The target was a sensor histidine kinase from Thermodesulfobacteriota, possibly a single domain of the full protein. Its binding site comprised two helical stretches and the loop joining them.

Target sequence: MAEVKDYITGKICRDIEQTFAILEKTKDPLPGSPIGLAIAKKIKKLHPRKITIEEAVTLIQDAQKCAAGRRVCDEVHPDSKYAESVFLDELAEGLVDVGKARYVTCEEAKETLEKYWQGPLVVTSVSGKYMEICRTFPKNCIYWNLEKHKLPCIER

The starting design was an 82-residue minibinder: SRREELLNFIEFMLELGEDLLEDYPEELSPEERDILAFAMRFMRRLMRRLQGGEDFTDEEYDRYYNQIIDFVRDFDREWRRR

The predicted pose of the binder on its target:
Amino acid sequence: MAEVKDYITGKICRDIEQTFAILEKTKDPLPGSPIGLAIAKKIKKLHPRKITIEEAVTLIQDAQKCAAGRRVCDEVHPDSKYAESVFLDELAEGLVDVGKARYVTCEEAKETLEKYWQGPLVVTSVSGKYMEICRTFPKNCIYWNLEKHKLPCIER
Amino acid sequence: SRREELLNFIEFMLELGEDLLEDYPEELSPEERDILAFAMRFMRRLMRRLQGGEDFTDEEYDRYYNQIIDFVRDFDREWRRR
């Protein structure tokens, strides 16, 4: 399971980078192998779920704190179409404290999810709670890339 | 730095190996267990050397990285023989 500290220390970003490296350097199919299953299980602990903008707005409205900032995958693949992630509550606070995000109002959070690239929205569970809303860029998103390698991780 | 990169890779791979042993202990053949055990011992020793301040040439960093990748390939090859 992802924790707020994993975002602050950069472990999430490093795990994403290492997963891409394994996918690129192993030429044999990973589906069905123990390595592929372990990778999928590791990413499934993030409980990624595709959501609608209406669901994202509900999460934002229910949050105590909202922040906006750079998507985690953009640290690994800087050539994505520009968008921002919205971070909620304890994750928002943690990322603002280390300068990786800025506090925003609920209306500003909604606006940033609509203002730029409007790719599929995926939420990530952090410390047992959905606290990251990402406008994913499928080409560079680990979740969508695992789907392409037949290692599905995205929940309905 | 090259040291930090290899440490991060080792940490990731050890977590993956520990997950395999925790979740699929009875699914691994004796040969697969031997490859995994050797790889994890190798990586733990290497991690301790790096954490202890040891540094390597760029060629040595590449060699260690490739050795770890080779363990992944050996494990996958053994799995496929079943």

On the target, I22, P34, I35, L37, A38 and I39 formed a nonpolar patch, bordered by charged residues including K11, D15, K25, D28, K41 and K42. The binder met this surface mainly with its first and third helices. All structures and binding changes described here were computed by a model, not measured. Each candidate was made from the best design so far, called the parent.

Under F12R, the first candidate's substitution, predicted binding was far worse. In the parent, F12 on the first helix lay against the target's D15, Q18, I22 and K42, whereas the arginine version could not be placed reliably on the target. Arginine might have paired with D15, but losing the ring and bringing a positive charge near K42 probably outweighed any such benefit.

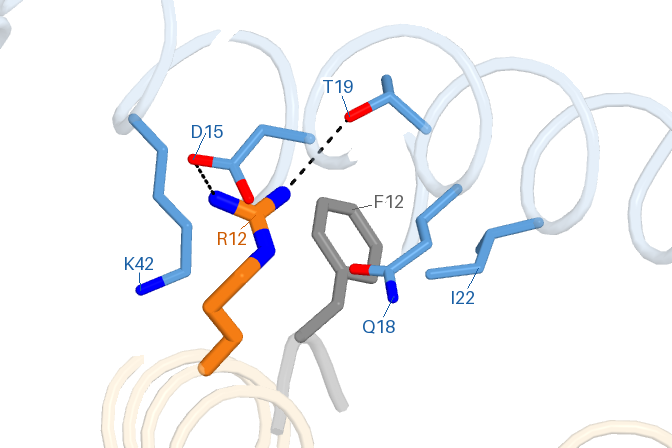
F12R beside the target's D15, Q18, I22 and K42, with the old side chain in gray, the new one in orange and target residues in blue. The close-ups each come from a single predicted structure, whose polar contacts are dashed; some don't hold up in repeat predictions, and the text doesn't count them.

In the binder's third helix, W79Y boosted predicted binding. Tryptophan had rested on the target's S33 and P34, and tyrosine kept these while also reaching L30 and G32. The smaller ring seemed to fit the target's loop better, although the binder's Y65 slipped off target K25. This candidate became the parent.

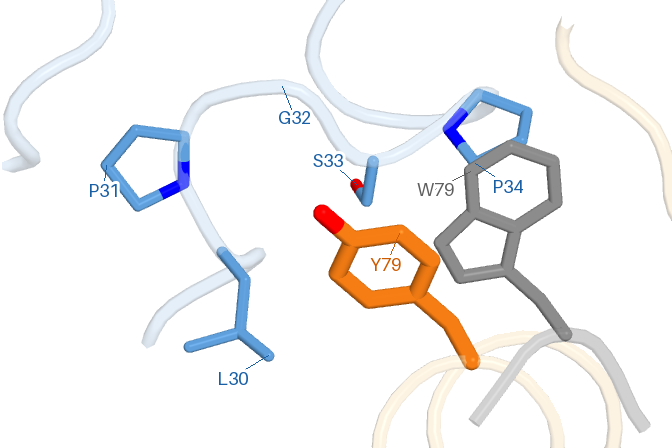
W79Y at the target segment running from L30 to P34.

For M13W/R82F, the prediction was a large loss of affinity. The binder's M13 had packed against target I22, while the terminal R82 only grazed P34. No dependable bound structure emerged afterward. Tryptophan may have been too bulky for the methionine's space, but neither substitution was tested alone.

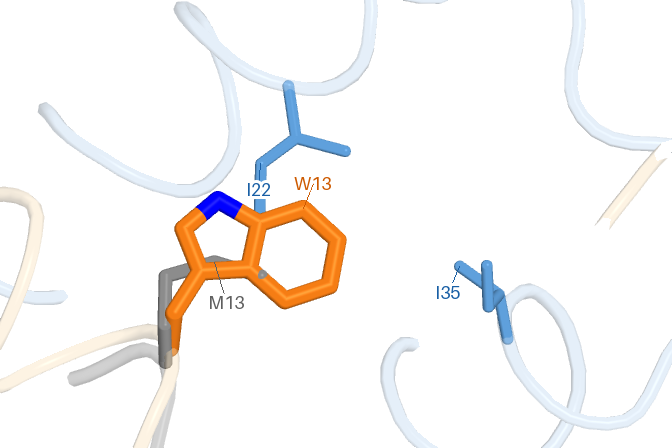
M13W with the target's I22 and I35.

N8S/F12L rendered the binder far less potent at binding in the model. The parent's N8 had touched target R14, and its F12 had covered D15, Q18 and K42. With both shortened, the complex became too uncertain to interpret. Together with F12R, this suggested that position 12 needed an aromatic ring, though N8S may have contributed.

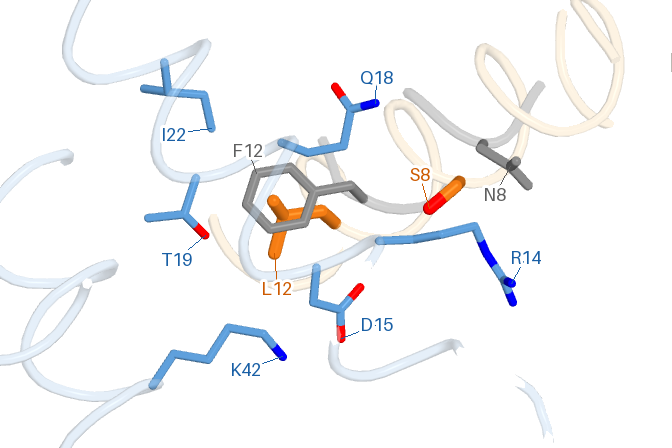
N8S/F12L near the target's R14, D15, Q18 and K42.

Engineered into the parent, L20F left predicted binding about the same. This first-helix leucine had contacted the target's P34 and A38, and phenylalanine added L37. However, the binder's Y24 lost its own contact with L37, so the larger ring may mostly have redistributed the packing. The substitution was not kept.

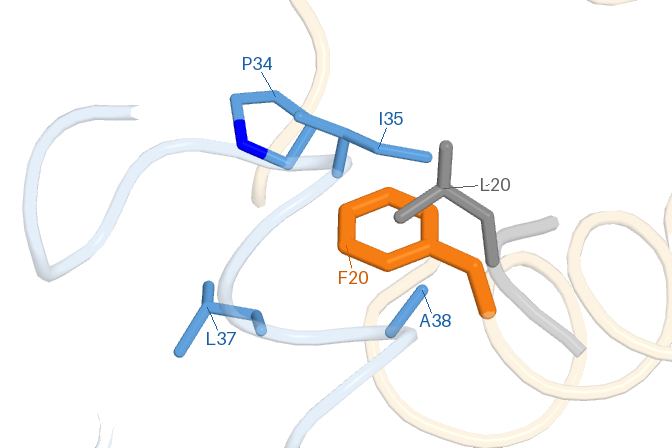
L20F with the target's P34, I35, L37 and A38.

With E32I, computed binding was essentially unaffected. E32, on the binder's second helix, had only brushed target P34, and isoleucine made no lasting contact. A hydrophobic side chain presumably had little to offer so far out on the edge, and the parent stayed.

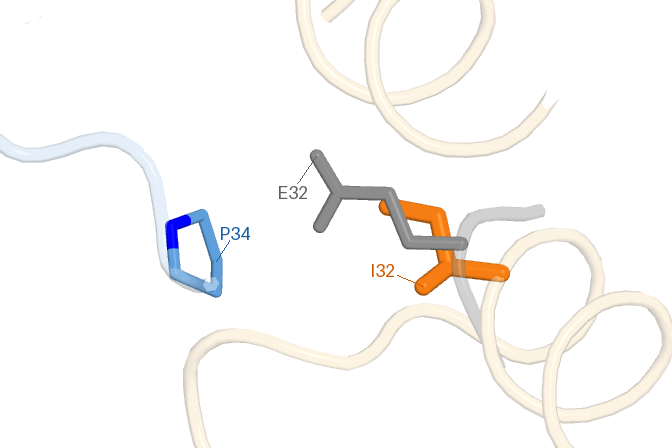
E32I and the target's P34.

In the first helix, N8Y/D23T reduced predicted binding. Tyrosine leaned on target R14 much as asparagine had. At binder position 23, packing and a salt bridge with target K41 gave way to a hydrogen bond. Losing that charge pair was a plausible cost, although the binder's D19 picked up a bridge to K41 and the tyrosine could also have been responsible.

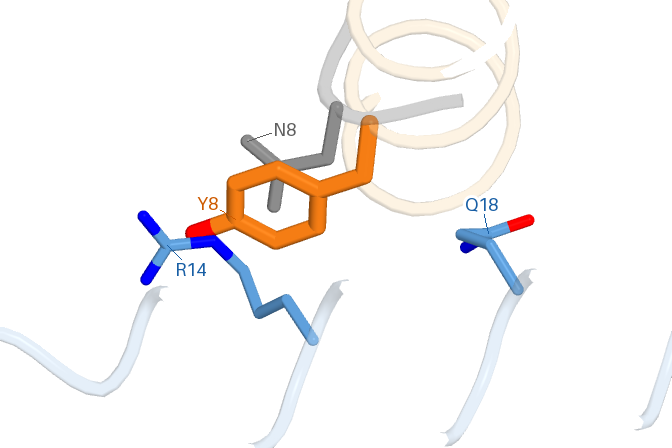
N8Y beside the target's R14 and Q18.

The predicted outcome for E27D/Y79L was no real change in affinity. The binder's loop residue 27 settled against target P34, which it had previously only skimmed. Leucine at 79 gave up the target's L30, G32 and S33 but kept P34 and added I35, while the binder's D76 gained a hydrogen bond to S33. Gains and losses may have cancelled, and neither substitution was carried forward.

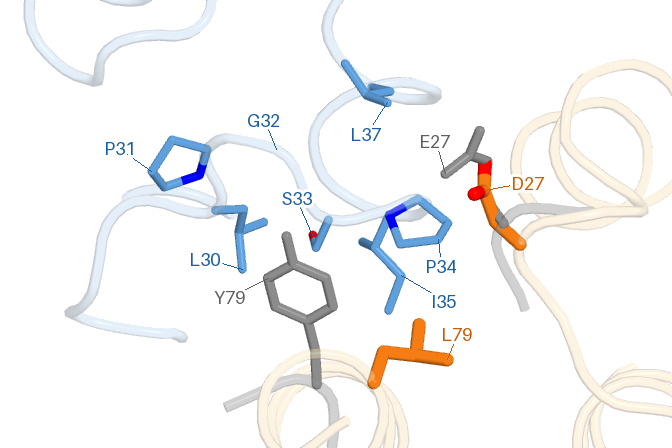
E27D/Y79L with the target's L30 through I35, and L37.

E32A/Y65T made the design a weaker binder in the model. The binder's E32 had been marginally in touch with target P34, and its third-helix Y65 with A21 and K25. Neither replacement held a stable contact. Such faint interactions did not readily explain the decline.

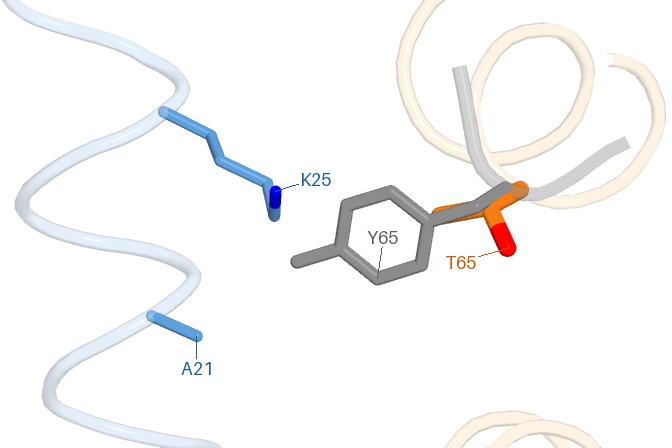
Y65T near the target's A21 and K25.

Introduced together, F12Y/L16I tightened predicted binding. Tyrosine preserved the ring's packing against the target's D15, Q18 and K42 and added a hydrogen bond to T19. One helical turn along, isoleucine retained the target's A38 and I39 and also reached K42. These conservative changes appeared to extend an existing fit, though their contributions could not be separated. Both entered the parent.

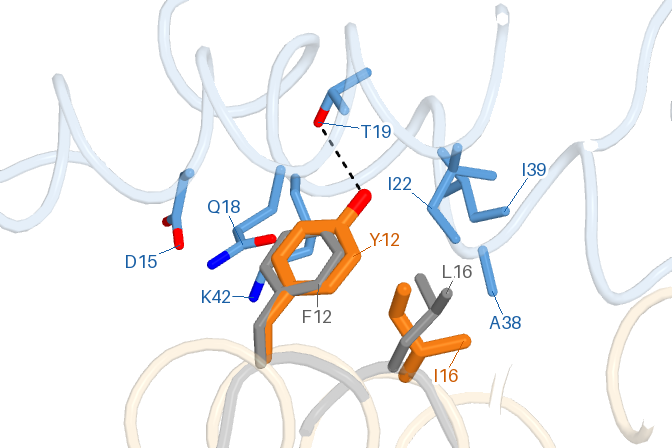
F12Y/L16I among the target's D15, Q18, T19, A38, I39 and K42.

Under N8Y/I16M, modelled binding was worse. Y8 kept target R14, added Q18 and hydrogen-bonded to D15, but methionine at 16 lost the isoleucine's contact with K42. The binder's L20 and Y24 also came away from target I35 and P34, respectively. New hydrogen bonds at the rim may have been poor compensation for the packing of a compact, branched side chain.

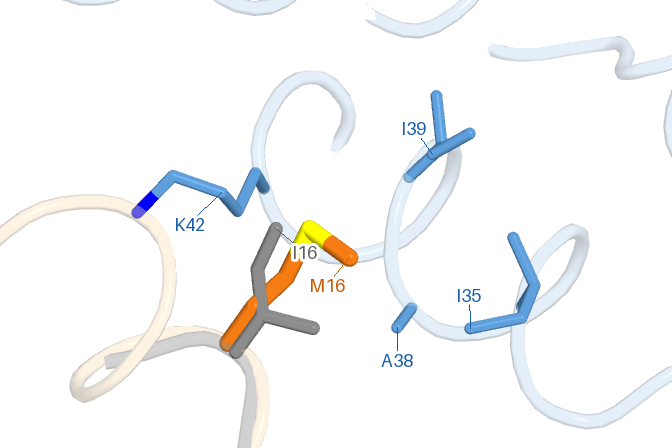
I16M with the target's I35, A38, I39 and K42.

In this binder, F9I/L20A improved predicted binding, even though both side chains shrank. I9 only grazed the target's Q18 and I22, where phenylalanine had packed, and A20 kept P34 while releasing I35 and A38. Elsewhere, the binder's I16, V72 and F75 gained contacts with target I35, I22 and P34, respectively. Trimming the first helix may have let both helices settle more favorably, and this candidate became the parent.

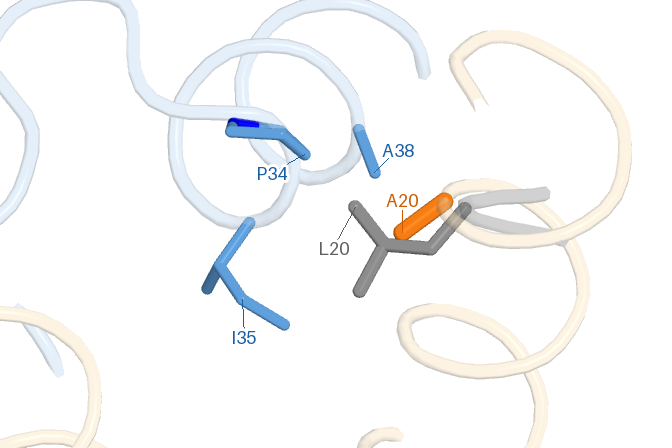
L20A facing the target's P34, I35 and A38.

For I69W/D76T, the model predicted a steep drop in affinity. On the third helix, tryptophan extended position 69's reach from target K25 to A21 and I22, and threonine packed against L30 where aspartate had skimmed the loop. Yet the binder's R73 lost its hydrogen bond to the backbone of target K25, and its Y65 and V72 lost packing. The bulky ring may have won its contacts by displacing its neighbors.

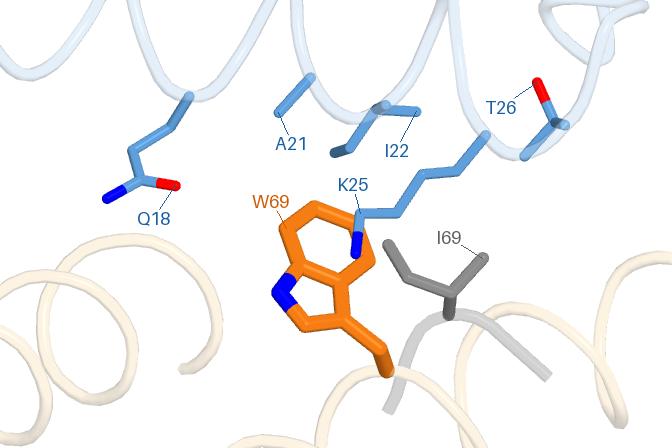
I69W beside the target's A21, I22, K25 and T26.

N8Y/R73Q left the binder with much weaker predicted binding. Tyrosine engaged the target's R14 and D15, where asparagine had made little contact, and glutamine kept the arginine's hydrogen bond to the K25 backbone. Meanwhile, the binder's E15 traded a salt bridge with target K11 for one with K45, and its Y65 left K25. A shifted fit or the loss of arginine's charge might have been the cause, but the contacts did not settle it.

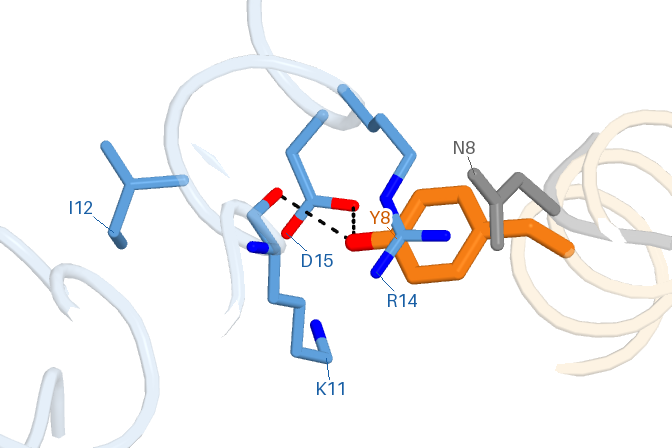
N8Y near the target's K11, R14 and D15, with the old binder laid onto the new pose.

Built into the parent, Y24F/D76L strengthened computed binding. The binder's loop residue 24 kept target L37 and exchanged P34 for A38. Leucine at 76 packed against the target's T26 and L30, replacing an aspartate that had sat loosely near the like-charged D28. The binder's Y79 also gained a hydrogen bond to the backbone of target G32. Both substitutions plausibly suited nonpolar surroundings, and both were carried forward.

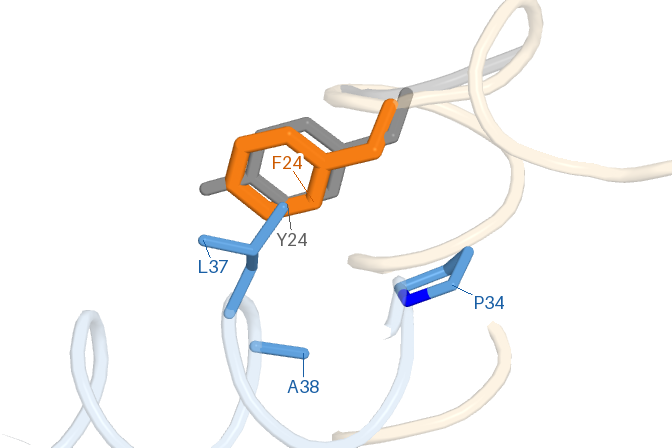
Y24F with the target's P34, L37 and A38.

With R73Y/L76A, binding was predicted to be far worse. Tyrosine lost the arginine's hydrogen bond to the target's K25 backbone and scarcely reached T26. Alanine still touched target L30 but no longer T26, and the bond between binder Y79 and target G32 disappeared. The third helix seemed to have lost both polar anchoring and packing.

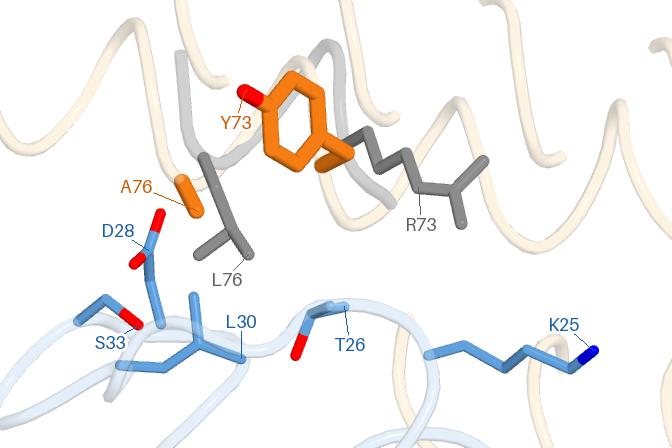
R73Y/L76A near the target's K25, T26, D28 and L30.

In the same helix, I69Y/L76N reduced modelled binding. Tyrosine added target I22 to the existing K25 contact. Asparagine kept target L30 and hydrogen-bonded to the D28 backbone, but gave up T26. The result was consistent with a preference for leucine at 76, a dislike of large rings at 69, or both.

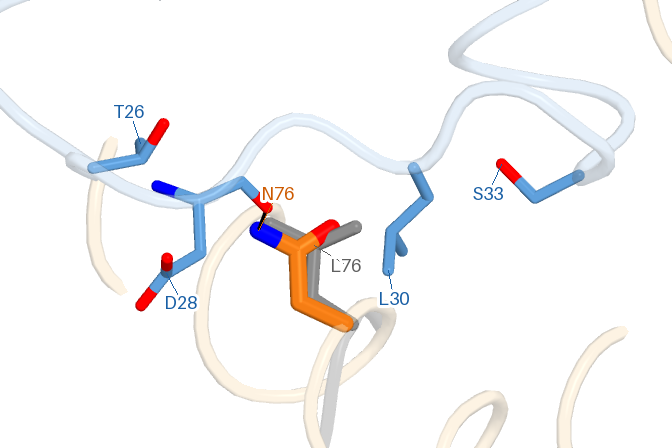
L76N with the target's T26, D28, L30 and S33.

The computed result for D19E/I69S was a large loss of affinity. Glutamate packed against the target's A38 and K41, which aspartate had only brushed, and formed a salt bridge with K41. Serine, like isoleucine, touched target K25. However, the binder's Y12, M13 and I16 lost packing against target T19, I22 and K42, respectively. That disturbance, or serine's smaller nonpolar surface, may have outweighed the new charge pair.

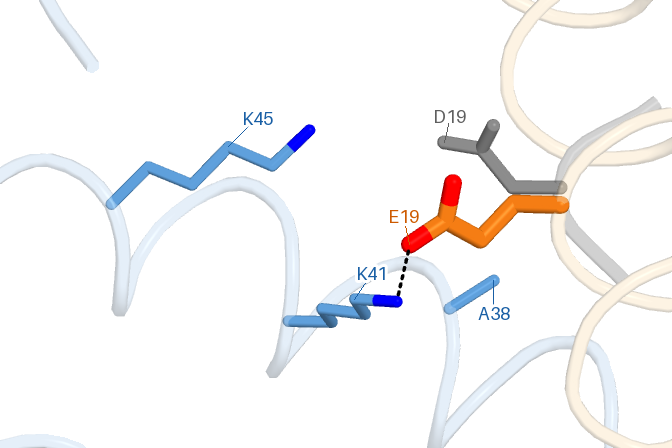
D19E beside the target's A38, K41 and K45.

The best design was the Y24F/D76L candidate, which carried F9I/F12Y/L16I/L20A/Y24F/D76L/W79Y in all. It was predicted to bind far better than the starting design, with a confidently modelled interface.

Final sequence: SRREELLNIIEYMLEIGEDALEDFPEELSPEERDILAFAMRFMRRLMRRLQGGEDFTDEEYDRYYNQIIDFVRDFLREYRRR

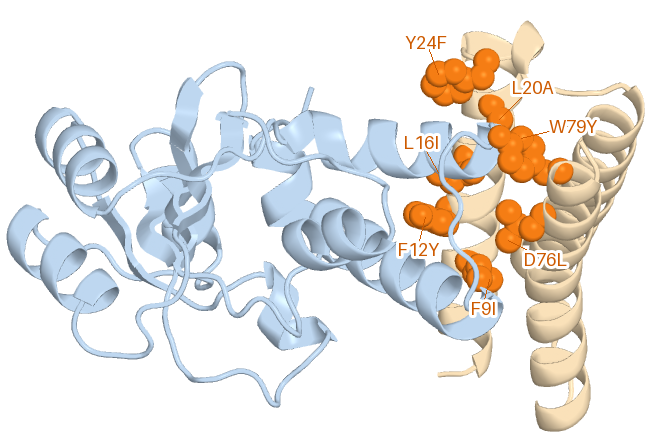
The final complex, with the target in pale blue, the binder in pale orange and the side chains that differ from the start as orange spheres.

On the binder's first helix, the predictions favored an aromatic ring at 12, with tyrosine able to hydrogen-bond to target T19, and moderately sized hydrophobic residues beside it: M13 against target I22, and I16 against I35, A38, I39 and K42. The smaller I9 and A20 were favored as a pair. Just beyond the helix, F24 covered the target's L37 and A38, while the binder's acidic E15 and D23 met the lysines bordering the patch.

On the third helix, the predictions favored isoleucine at 69 against target K25, arginine at 73 bonding to that residue's backbone, leucine at 76 against T26 and L30, and tyrosine at 79 along the target's loop. The binder's V72 and F75 filled out the nonpolar face, and its R80 paired with target D28, though these were never varied.

The changes to avoid were those found in candidates with weaker predicted binding: removing the ring at 12, placing large aromatics at 8, 13 or 69, replacing R73, or shrinking Y65, I69 or L76. Most came in pairs, so individual blame remained uncertain. Across the candidates, an added hydrogen bond or salt bridge was seldom enough when the surrounding packing suffered.